Engineer: The surface this nanobody covers is a mostly helical patch, with adjoining loops, on a DUF3572 domain-containing protein from Rhodobacterales.

The target sequence, possibly one domain of the protein, is: MERQDIAQTRALQALGWLAGQDGLLDGFLHMSGASLADLRAQAQEPAFLASVLDFILQQDDWVIDCAQALGVAPQEIVDARAILGGGDLRHWT

The starting binder is: QLQLVESGGGLVQAGGSMRLSCAASRNIRNDVVGWHRQAPGKQRELVAKIFREFSVYADSVKGRFTISRDNTKNTVYLQMNSLKVEDTAVYYCAAAELGSTEPYWGQGTQVTVSS

Predicted starting complex, target first:
């Protein structure tokens, strides 16, 4: 599996997790300007998936909760974002 | 353990349609399920994958192929329309559990598109 494919899979899984988080989902939709319908329509777009991960990465406890639900280490969420967004020049804490 | 059995392949004329099925031996509701293909002399490539209600497609098949699933039958489908000769390949079903990068693979089904 190529790194890009794995990163896309992680982002798709994270989107699925976010879609089940009523409060966080509302926050994402408000911040991004996206509608609920956009989740399905844009799920294949790398920029949209990157914005989902950017939203989750704002809070350490959201990253931890998402990673736990997905059965991955939190670092895998960070790594997926880096790969989707080109992975350069961005700093993560 | 998960077993995947592909079916529905065969010979079809260019411009035609075909539907592939991937039957799973257990519930795959929380798996990432995908179709990959390998043409002679080429590397295996992703065609489409689905997780819950979200799906993604390779650029070469967008608008022509649709991935879907029926959780009551533990089955994932690939509807292929407007088939081209370059779609000729062995098509593999793959499913990965959450947290895994090691998918289970089916045996593959041959799709041959004639001009």
């Amino acid at each position: 599996m190529e790194r890009q494919d794995i990163a896309q899979t992680r982002a798709l899984q994270a989107l699925g997790w976010l879609a089940g988080q009523d409060g966080l989902l509302d926050g994402f939709l408000h911040m991004s300007g996206a509608s609920l319908a956009d989740l399905r329509a844009q799920a294949q777009e790398p920029a949209f998936l990157a914005s989902v991960l950017d939203f989750i990465l704002q809070q350490d406890d959201w990253v931890i909760d998402c990673a736990q639900a997905l059965g991955v280490a939190p670092q895998e969420i960070v790594d997926a974002r880096a790969i989707l967004g080109g992975g350069d020049l961005r700093h993560w804490t | 353990q998960l077993q995947l059995v592909e079916s529905g392949g065969g010979l079809v004329q260019a411009g035609g349609s075909m539907r592939l099925s991937c039957a799973a031996s257990r519930n795959i509701r929380n798996d990432v399920v995908g179709w990959h293909r390998q043409a002679p002399g080429k590397q295996r490539e992703l065609v489409a994958k689905i997780f819950r209600e979200f799906s993604v497609y390779a650029d070469s098949v967008k608008g022509r192929f649709t991935i879907s699933r029926d959780n009551t039958k533990n089955t994932v489908y690939l509807q292929m329309n407007s088939l081209k000769v370059e779609d000729t390949a062995v098509y593999y079903c793959a499913a990965a559990e959450l947290g895994s990068t090691e998918p289970y693979w089916g045996q593959g089904t041959q799709v041959t598109v004639s001009s």

How do they meet?

Analyst: Mainly through the binder's CDR2 loop, with some contact from CDR1 and CDR3. Every structure and binding effect here is predicted by computation, not measured. Residues are numbered sequentially along each chain, without an antibody scheme.

Engineer: Each step edits the running best, initially the starting binder. What comes of Arg29→Glu in CDR1 with Phe54→Glu in CDR2?

Analyst: The pair is predicted to destabilize the complex greatly, leaving no reliable binding pose. Arg29 has no steady contact to lose, but Phe54 lies against the target's Leu15, Leu39, Arg40 and Ala43. A carboxylate probably suits that largely nonpolar pocket poorly, though the two edits are not separated.

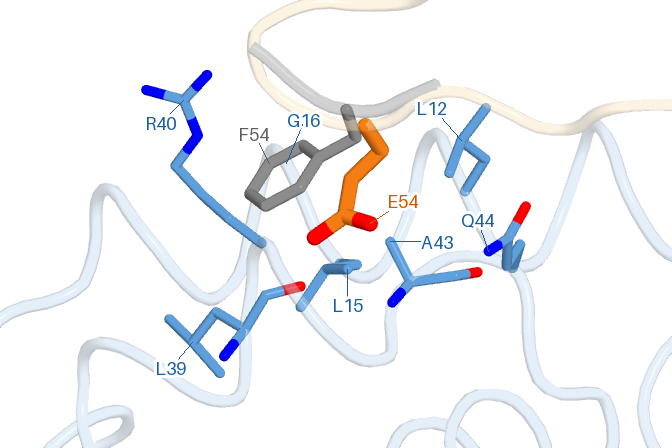
Phe54→Glu is overlaid on the earlier pose near target Leu15, Leu39, Arg40 and Ala43, with the old side chain gray, the new one orange and target residues blue. Each close-up shows one of several predicted models, with close polar atoms joined by dashes; the text follows the consensus of the predictions, so the two can differ.

Engineer: What about Pro103→Leu in CDR3?

Analyst: Predicted stability stays about the same. Leucine reaches the target's Met1, where proline has no steady partner, and the binder's framework Lys62 meets target Gln44. These additions bring no clear benefit, so the edit is not kept.

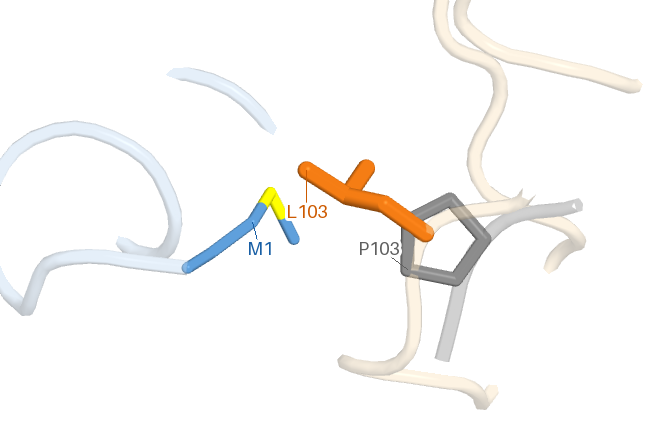
Pro103→Leu is shown beside target Met1.

Engineer: And Ser55→Thr with Val56→Tyr, both in CDR2?

Analyst: A large destabilization is predicted, and the binder cannot be placed with confidence. Ser55 only grazes target Gln44, while Val56 fits against target Gln8, Leu12 and Gln44. Tyrosine may be too bulky for that space, although threonine could contribute.

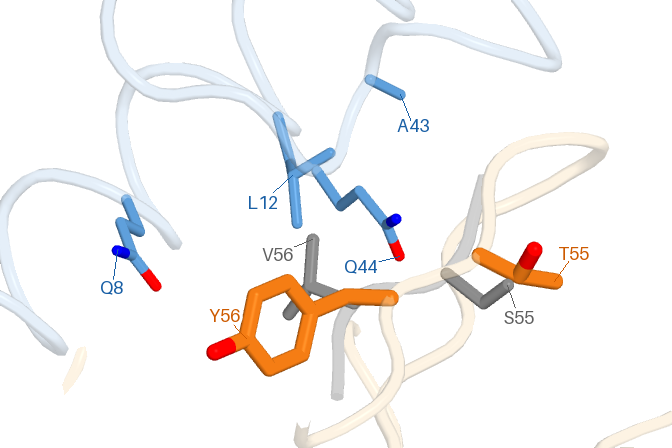
Val56→Tyr and Ser55→Thr appear with target Gln8, Leu12, Ala43 and Gln44.

Engineer: What does Phe54→Ala do alone?

Analyst: It is predicted to destabilize the complex severely, with no dependable pose. A methyl group cannot span the target pocket from Leu15 to Ala43 as the ring does. This single edit suggests that filling the pocket anchors the binder.

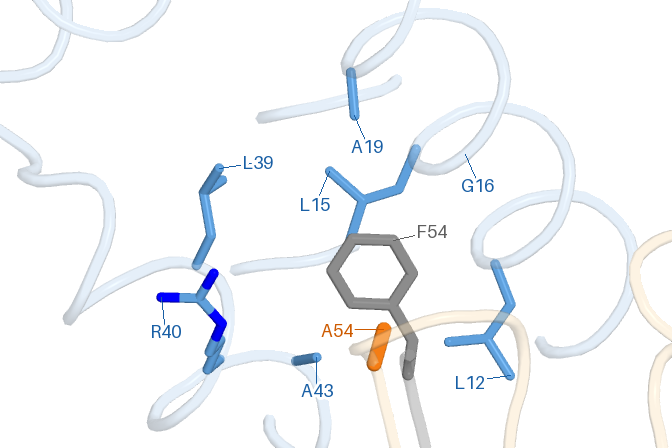
Phe54→Ala is drawn among target Leu15, Leu39, Arg40 and Ala43.

Engineer: How does Val56→His fare?

Analyst: The modelled complex is strongly destabilized and its arrangement becomes uncertain. Valine offers a compact hydrocarbon surface to target Leu12 and the neighbouring glutamines. Histidine, like tyrosine, brings a flat ring with polar character, probably a poor match there.

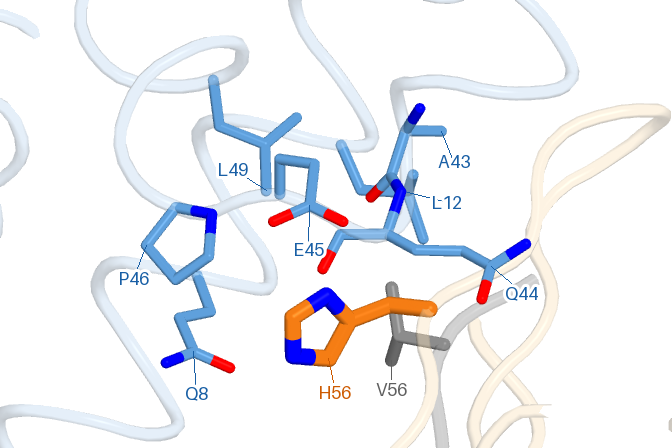
Val56→His is shown near target Gln8, Leu12, Gln44 and Leu49.

Engineer: Suppose the step combines Lys49→His and Phe54→Trp in CDR2.

Analyst: Together they are predicted to destabilize the complex greatly, and no trustworthy pose emerges. Lys49 forms a salt bridge with target Asp5 and hydrogen bonds to that residue's backbone and to target Gln8 and Thr9. Histidine is shorter and mostly uncharged, while tryptophan may overfill the phenylalanine's pocket. Either could be responsible.

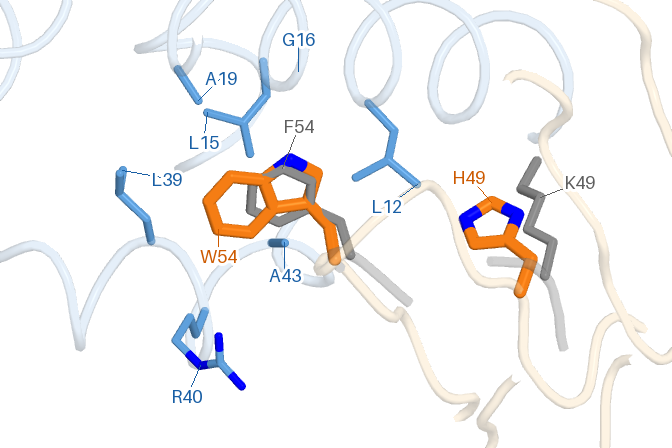
The Phe54→Trp and Lys49→His variant is shown around target Leu15, Leu39, Arg40 and Ala43.

Engineer: What happens with Val32→Leu in CDR1?

Analyst: The prediction is essentially unchanged. Valine touches target Thr9 and Gln13, whereas leucine keeps only Thr9, and binder Leu98 also loses Gln13. Meanwhile, binder Phe51 gains target Gly16 and binder Phe54 gains target Ala19. The changes may cancel, and the starting design remains the running best.

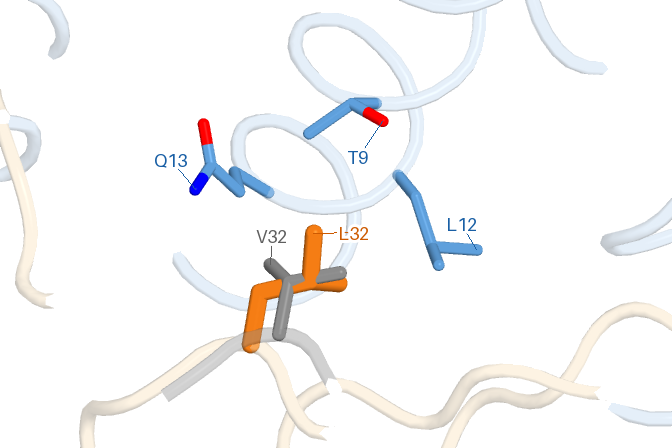
Val32→Leu appears beside target Thr9, Leu12 and Gln13.

Engineer: And Ser55→Ala with Val56→Ile?

Analyst: This pair is predicted to stabilize the complex and becomes the running best. Isoleucine keeps valine's contacts with target Gln8, Leu12 and Gln44, while Ala55 just brushes target Ala43 and Gln44. The binder's Phe51, Phe54 and Lys62 gain target Gly16, Ala19 and Gln44, respectively. An extra carbon on a branched aliphatic side chain may improve the fit, but neither edit can be credited alone.

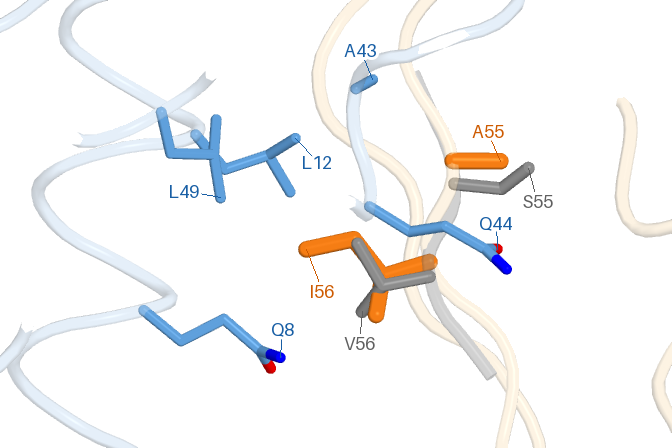
Val56→Ile and Ser55→Ala are drawn with target Gln8, Leu12, Ala43 and Gln44.

Engineer: On that design, what about Arg29→Ala, plus Ser100→Glu and Pro103→Leu in CDR3?

Analyst: Further stabilization is predicted, so all three are carried forward. None of the old residues has a steady target contact, nor does Ala29 or Leu103 here. Glu100 lightly touches target Arg10. Charge attraction might help, but the contacts do not really explain the gain.

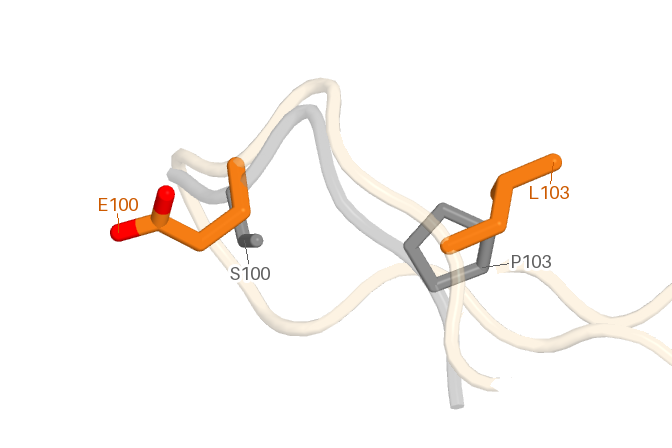
Ser100→Glu and Pro103→Leu are shown with no target residue close enough to draw.

Engineer: What follows from Phe54→Ser with Thr101→Met in CDR3?

Analyst: They are predicted to destabilize the complex sharply, leaving the binder without a convincing position. Phe54 by now contacts target Leu15, Gly16, Ala19, Leu39, Arg40 and Ala43, and Thr101 rests on target Ile6. Small, polar serine presumably leaves the pocket empty, consistent with the alanine result. Methionine's share is unknown.

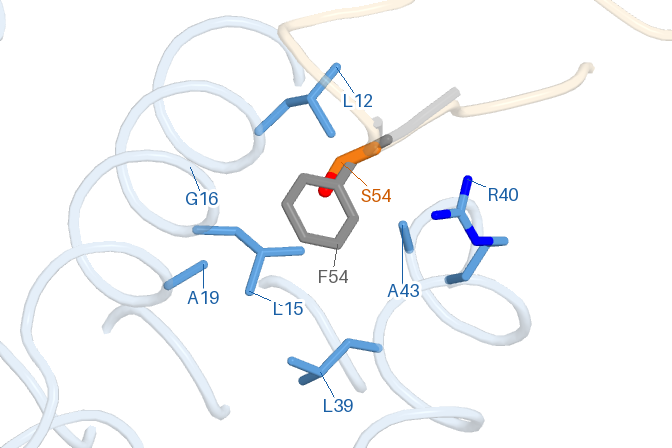
Phe54→Ser appears among target Leu15, Ala19, Leu39, Arg40 and Ala43.

Engineer: How about Val32→Asn with Gly99→Trp in CDR3?

Analyst: The expected effect is a large destabilization, with no reliable pose. Asparagine puts an amide where valine meets target Thr9 and Gln13. Gly99 makes a backbone hydrogen bond to the backbone of target Leu70, a close approach that tryptophan might obstruct. The two effects cannot be told apart.

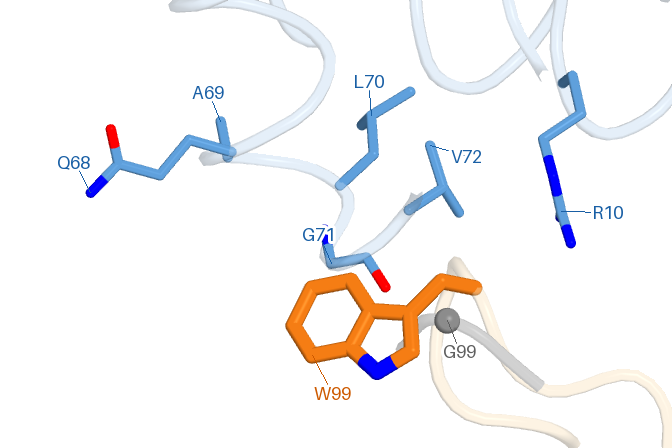
Gly99→Trp is overlaid on the earlier pose near target Arg10, Ala69, Leu70 and Gly71.

Engineer: What does Leu98→Pro do in the same loop?

Analyst: It has little effect on predicted stability and is not kept. Leucine leans on target Leu70, while proline only skims Leu70 and Gly71, and binder Gly99 loses its backbone hydrogen bond. That suggests these particular contacts are dispensable here.

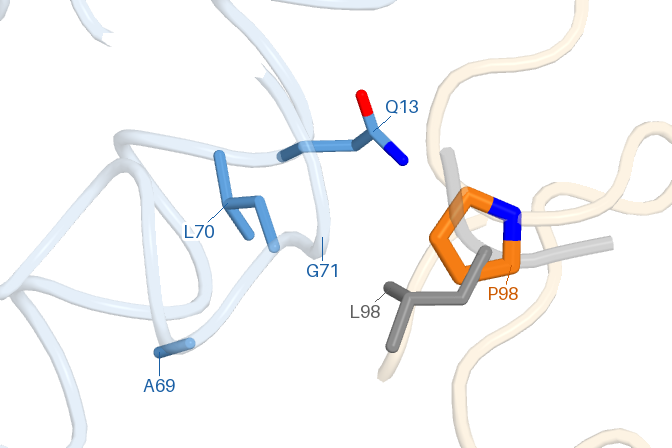
Leu98→Pro is drawn with target Gln13, Ala69, Leu70 and Gly71.

Engineer: And Arg52→Ser in CDR2?

Analyst: The complex is predicted to be about as stable as before, so Arg52 stays. Arginine lies against target Gly16 and hydrogen bonds to its backbone, whereas serine hardly reaches it. Binder Glu53 switches from packing against target Arg40 to a salt bridge with it, which may compensate.

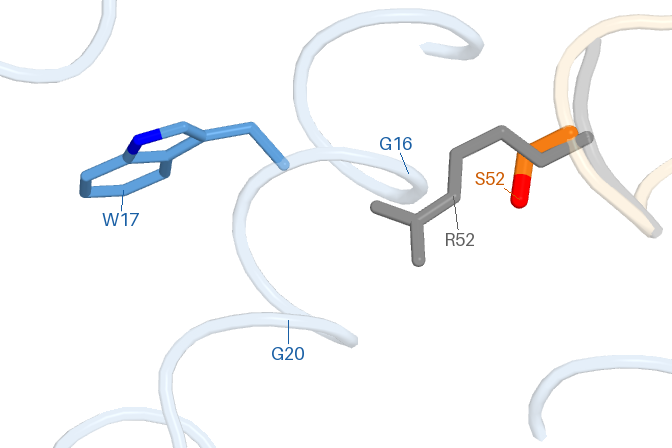
Arg52→Ser is shown near target Gly16, Trp17 and Gly20.

Engineer: What about its neighbour, with Phe51→Ser?

Analyst: That edit is predicted to destabilize the complex greatly. The ring covers target Leu12, Gln13 and Gly16. Serine still touches Leu12 and adds a hydrogen bond to its backbone, but loses the others. The new bond apparently cannot replace a broad ring lying along the helix, where glycine leaves room for it.

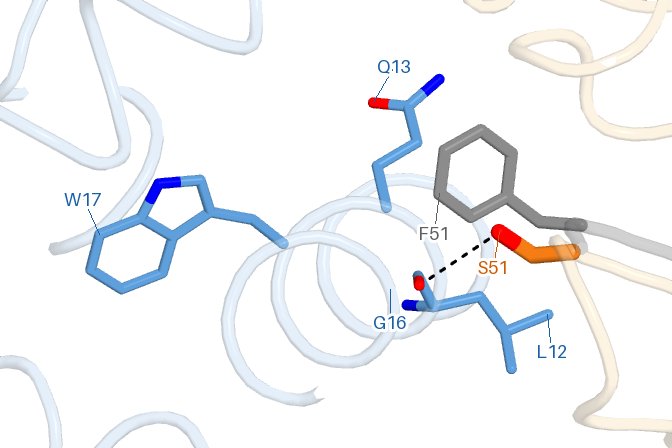
Phe51→Ser appears against target Leu12, Gln13, Gly16 and Trp17.

Engineer: How does a step with Lys49→Tyr and Ala55→Ser turn out?

Analyst: Severe destabilization is predicted, with no well-defined pose. Lys49 hydrogen bonds to target Gln8, Thr9 and the Asp5 backbone, a network that a rigid, neutral tyrosine is unlikely to reproduce. Ala55 makes only glancing contact, and serine there is compatible with the starting pose. Losing lysine is therefore the likelier cause, though it is not isolated.

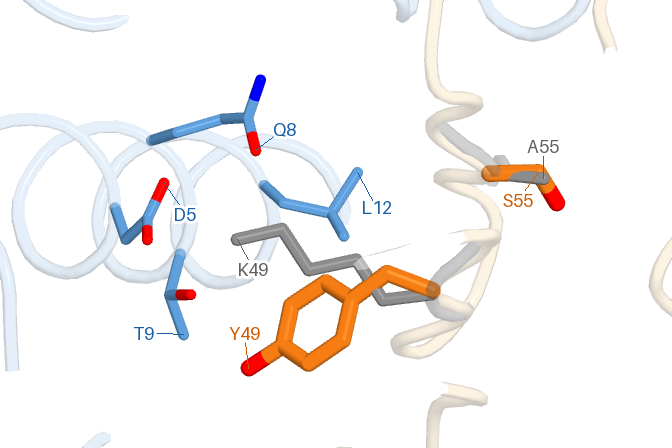
Lys49→Tyr and Ala55→Ser are overlaid on the earlier pose near target Asp5, Gln8, Thr9 and Leu12.

Engineer: What comes of Ala96→Leu in CDR3?

Analyst: It is predicted to stabilize the complex greatly and joins the running best. Alanine has no steady contact, while leucine reaches target Met1, and binder Glu100 gains a backbone hydrogen bond to target Arg10. The longer side chain plausibly buries more nonpolar surface and helps settle the loop.

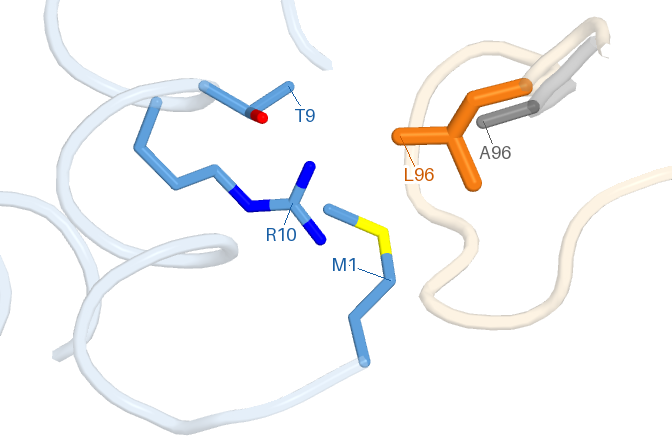
Ala96→Leu is drawn with target Met1, Thr9 and Arg10.

Engineer: And Ile56→Pro with Tyr57→Val in CDR2?

Analyst: These strongly destabilize the modelled complex. Proline touches target Ala43 and Gln44 but gives up isoleucine's contacts with Gln8 and Leu12. Position 57 only grazes target Gln44 either way. Binder Lys49 loses target Gln8, and binder Lys62 loses target Gln44. New contacts, from Lys49 to the target's Asp5 backbone and from Lys49 and Phe54 to its Leu12, seem insufficient. Proline may distort the loop, though removing tyrosine could also matter.

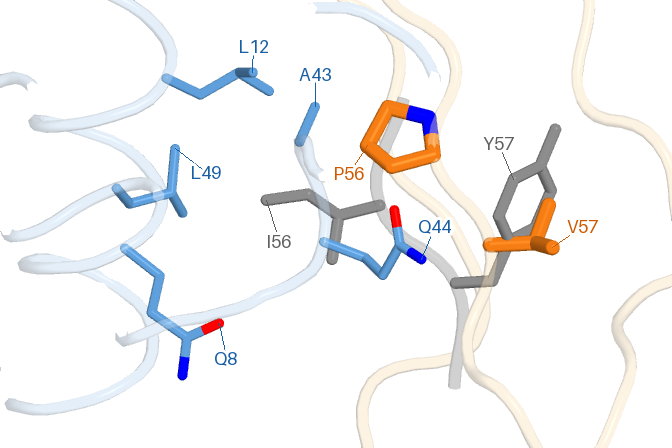
Ile56→Pro and Tyr57→Val appear with target Gln8, Leu12, Ala43 and Gln44.

Engineer: What about Ile56→Val, Leu98→Pro and Glu100→Ser together?

Analyst: The combination is predicted to destabilize the complex, so it is dropped. Valine keeps the same target partners, serine keeps the backbone hydrogen bond to target Arg10, and proline loosens contact with target Leu70. Since Leu98→Pro alone is neutral in an earlier design, less bulk at 56 or the lost charge at 100 may matter, but the contacts do not settle it.

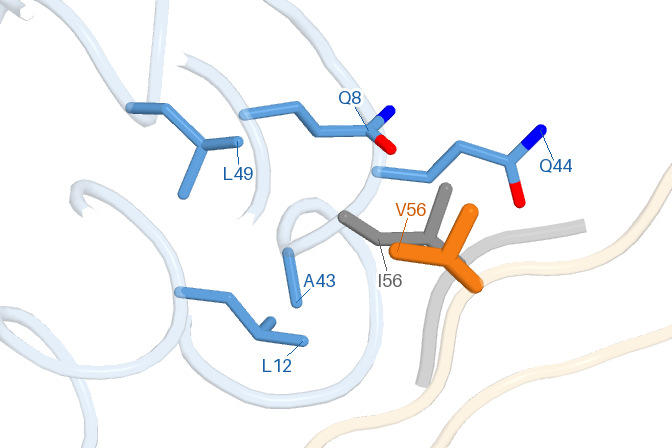
Ile56→Val is shown near target Gln8, Leu12 and Gln44.

Engineer: How do Phe51→Asn, Phe54→Tyr and Thr101→Val fare?

Analyst: The prediction is a large destabilization, without a credible pose. Asparagine removes the ring covering target Leu12, Gln13 and Gly16. Tyrosine adds a hydroxyl at the mostly nonpolar pocket, and valine removes one beside target Ile6. The Phe51→Ser result makes the first edit a suspect, but all three could contribute.

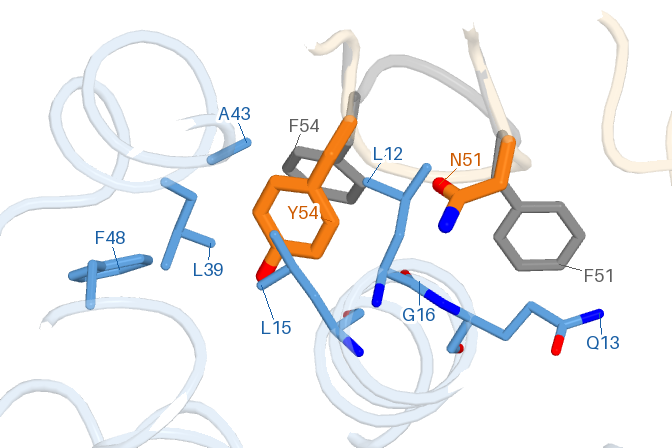
Phe54→Tyr and Phe51→Asn are overlaid on the earlier pose near target Leu12, Gln13, Leu15, Gly16 and Leu39.

Engineer: Which design is best overall?

Analyst: The one carrying Arg29→Ala, Ser55→Ala, Val56→Ile, Ala96→Leu, Ser100→Glu and Pro103→Leu. Together these are predicted to stabilize the complex greatly relative to the start, with a confidently modelled interface.

Its sequence is: QLQLVESGGGLVQAGGSMRLSCAASRNIANDVVGWHRQAPGKQRELVAKIFREFAIYADSVKGRFTISRDNTKNTVYLQMNSLKVEDTAVYYCAALELGETELYWGQGTQVTVSS

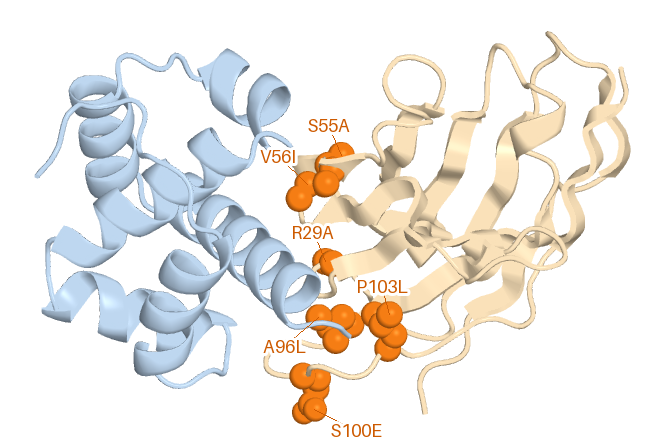
The whole final complex shows the target in pale blue and the binder in pale orange, with side chains that differ from the start as orange spheres.

Engineer: So what does this target want from a binder?

Analyst: The predictions favor a nonpolar core in the binder's CDR2: Phe54 in the target pocket around Leu15, Leu39 and Ala43, Phe51 over target Leu12, Gln13 and Gly16, and a branched aliphatic residue such as Ile56 against target Leu12. Beside that core, they favor Lys49 donating hydrogen bonds to target Gln8 and Thr9.

In CDR3, Leu96 reaching target Met1 gives the clearest single predicted gain. Binder Leu103 also meets Met1 in the final complex, and binder Glu100 lies by target Arg10, though neither has a demonstrated benefit alone. Binder positions 32, 52 and 98 each tolerate the one substitution made there in isolation.

The predictions argue against shrinking either phenylalanine or putting histidine at 56. With less certainty, because those edits come in combinations, they also disfavor replacing Lys49, putting charge or a larger ring at 54, placing tyrosine or proline at 56, and adding bulk at Gly99.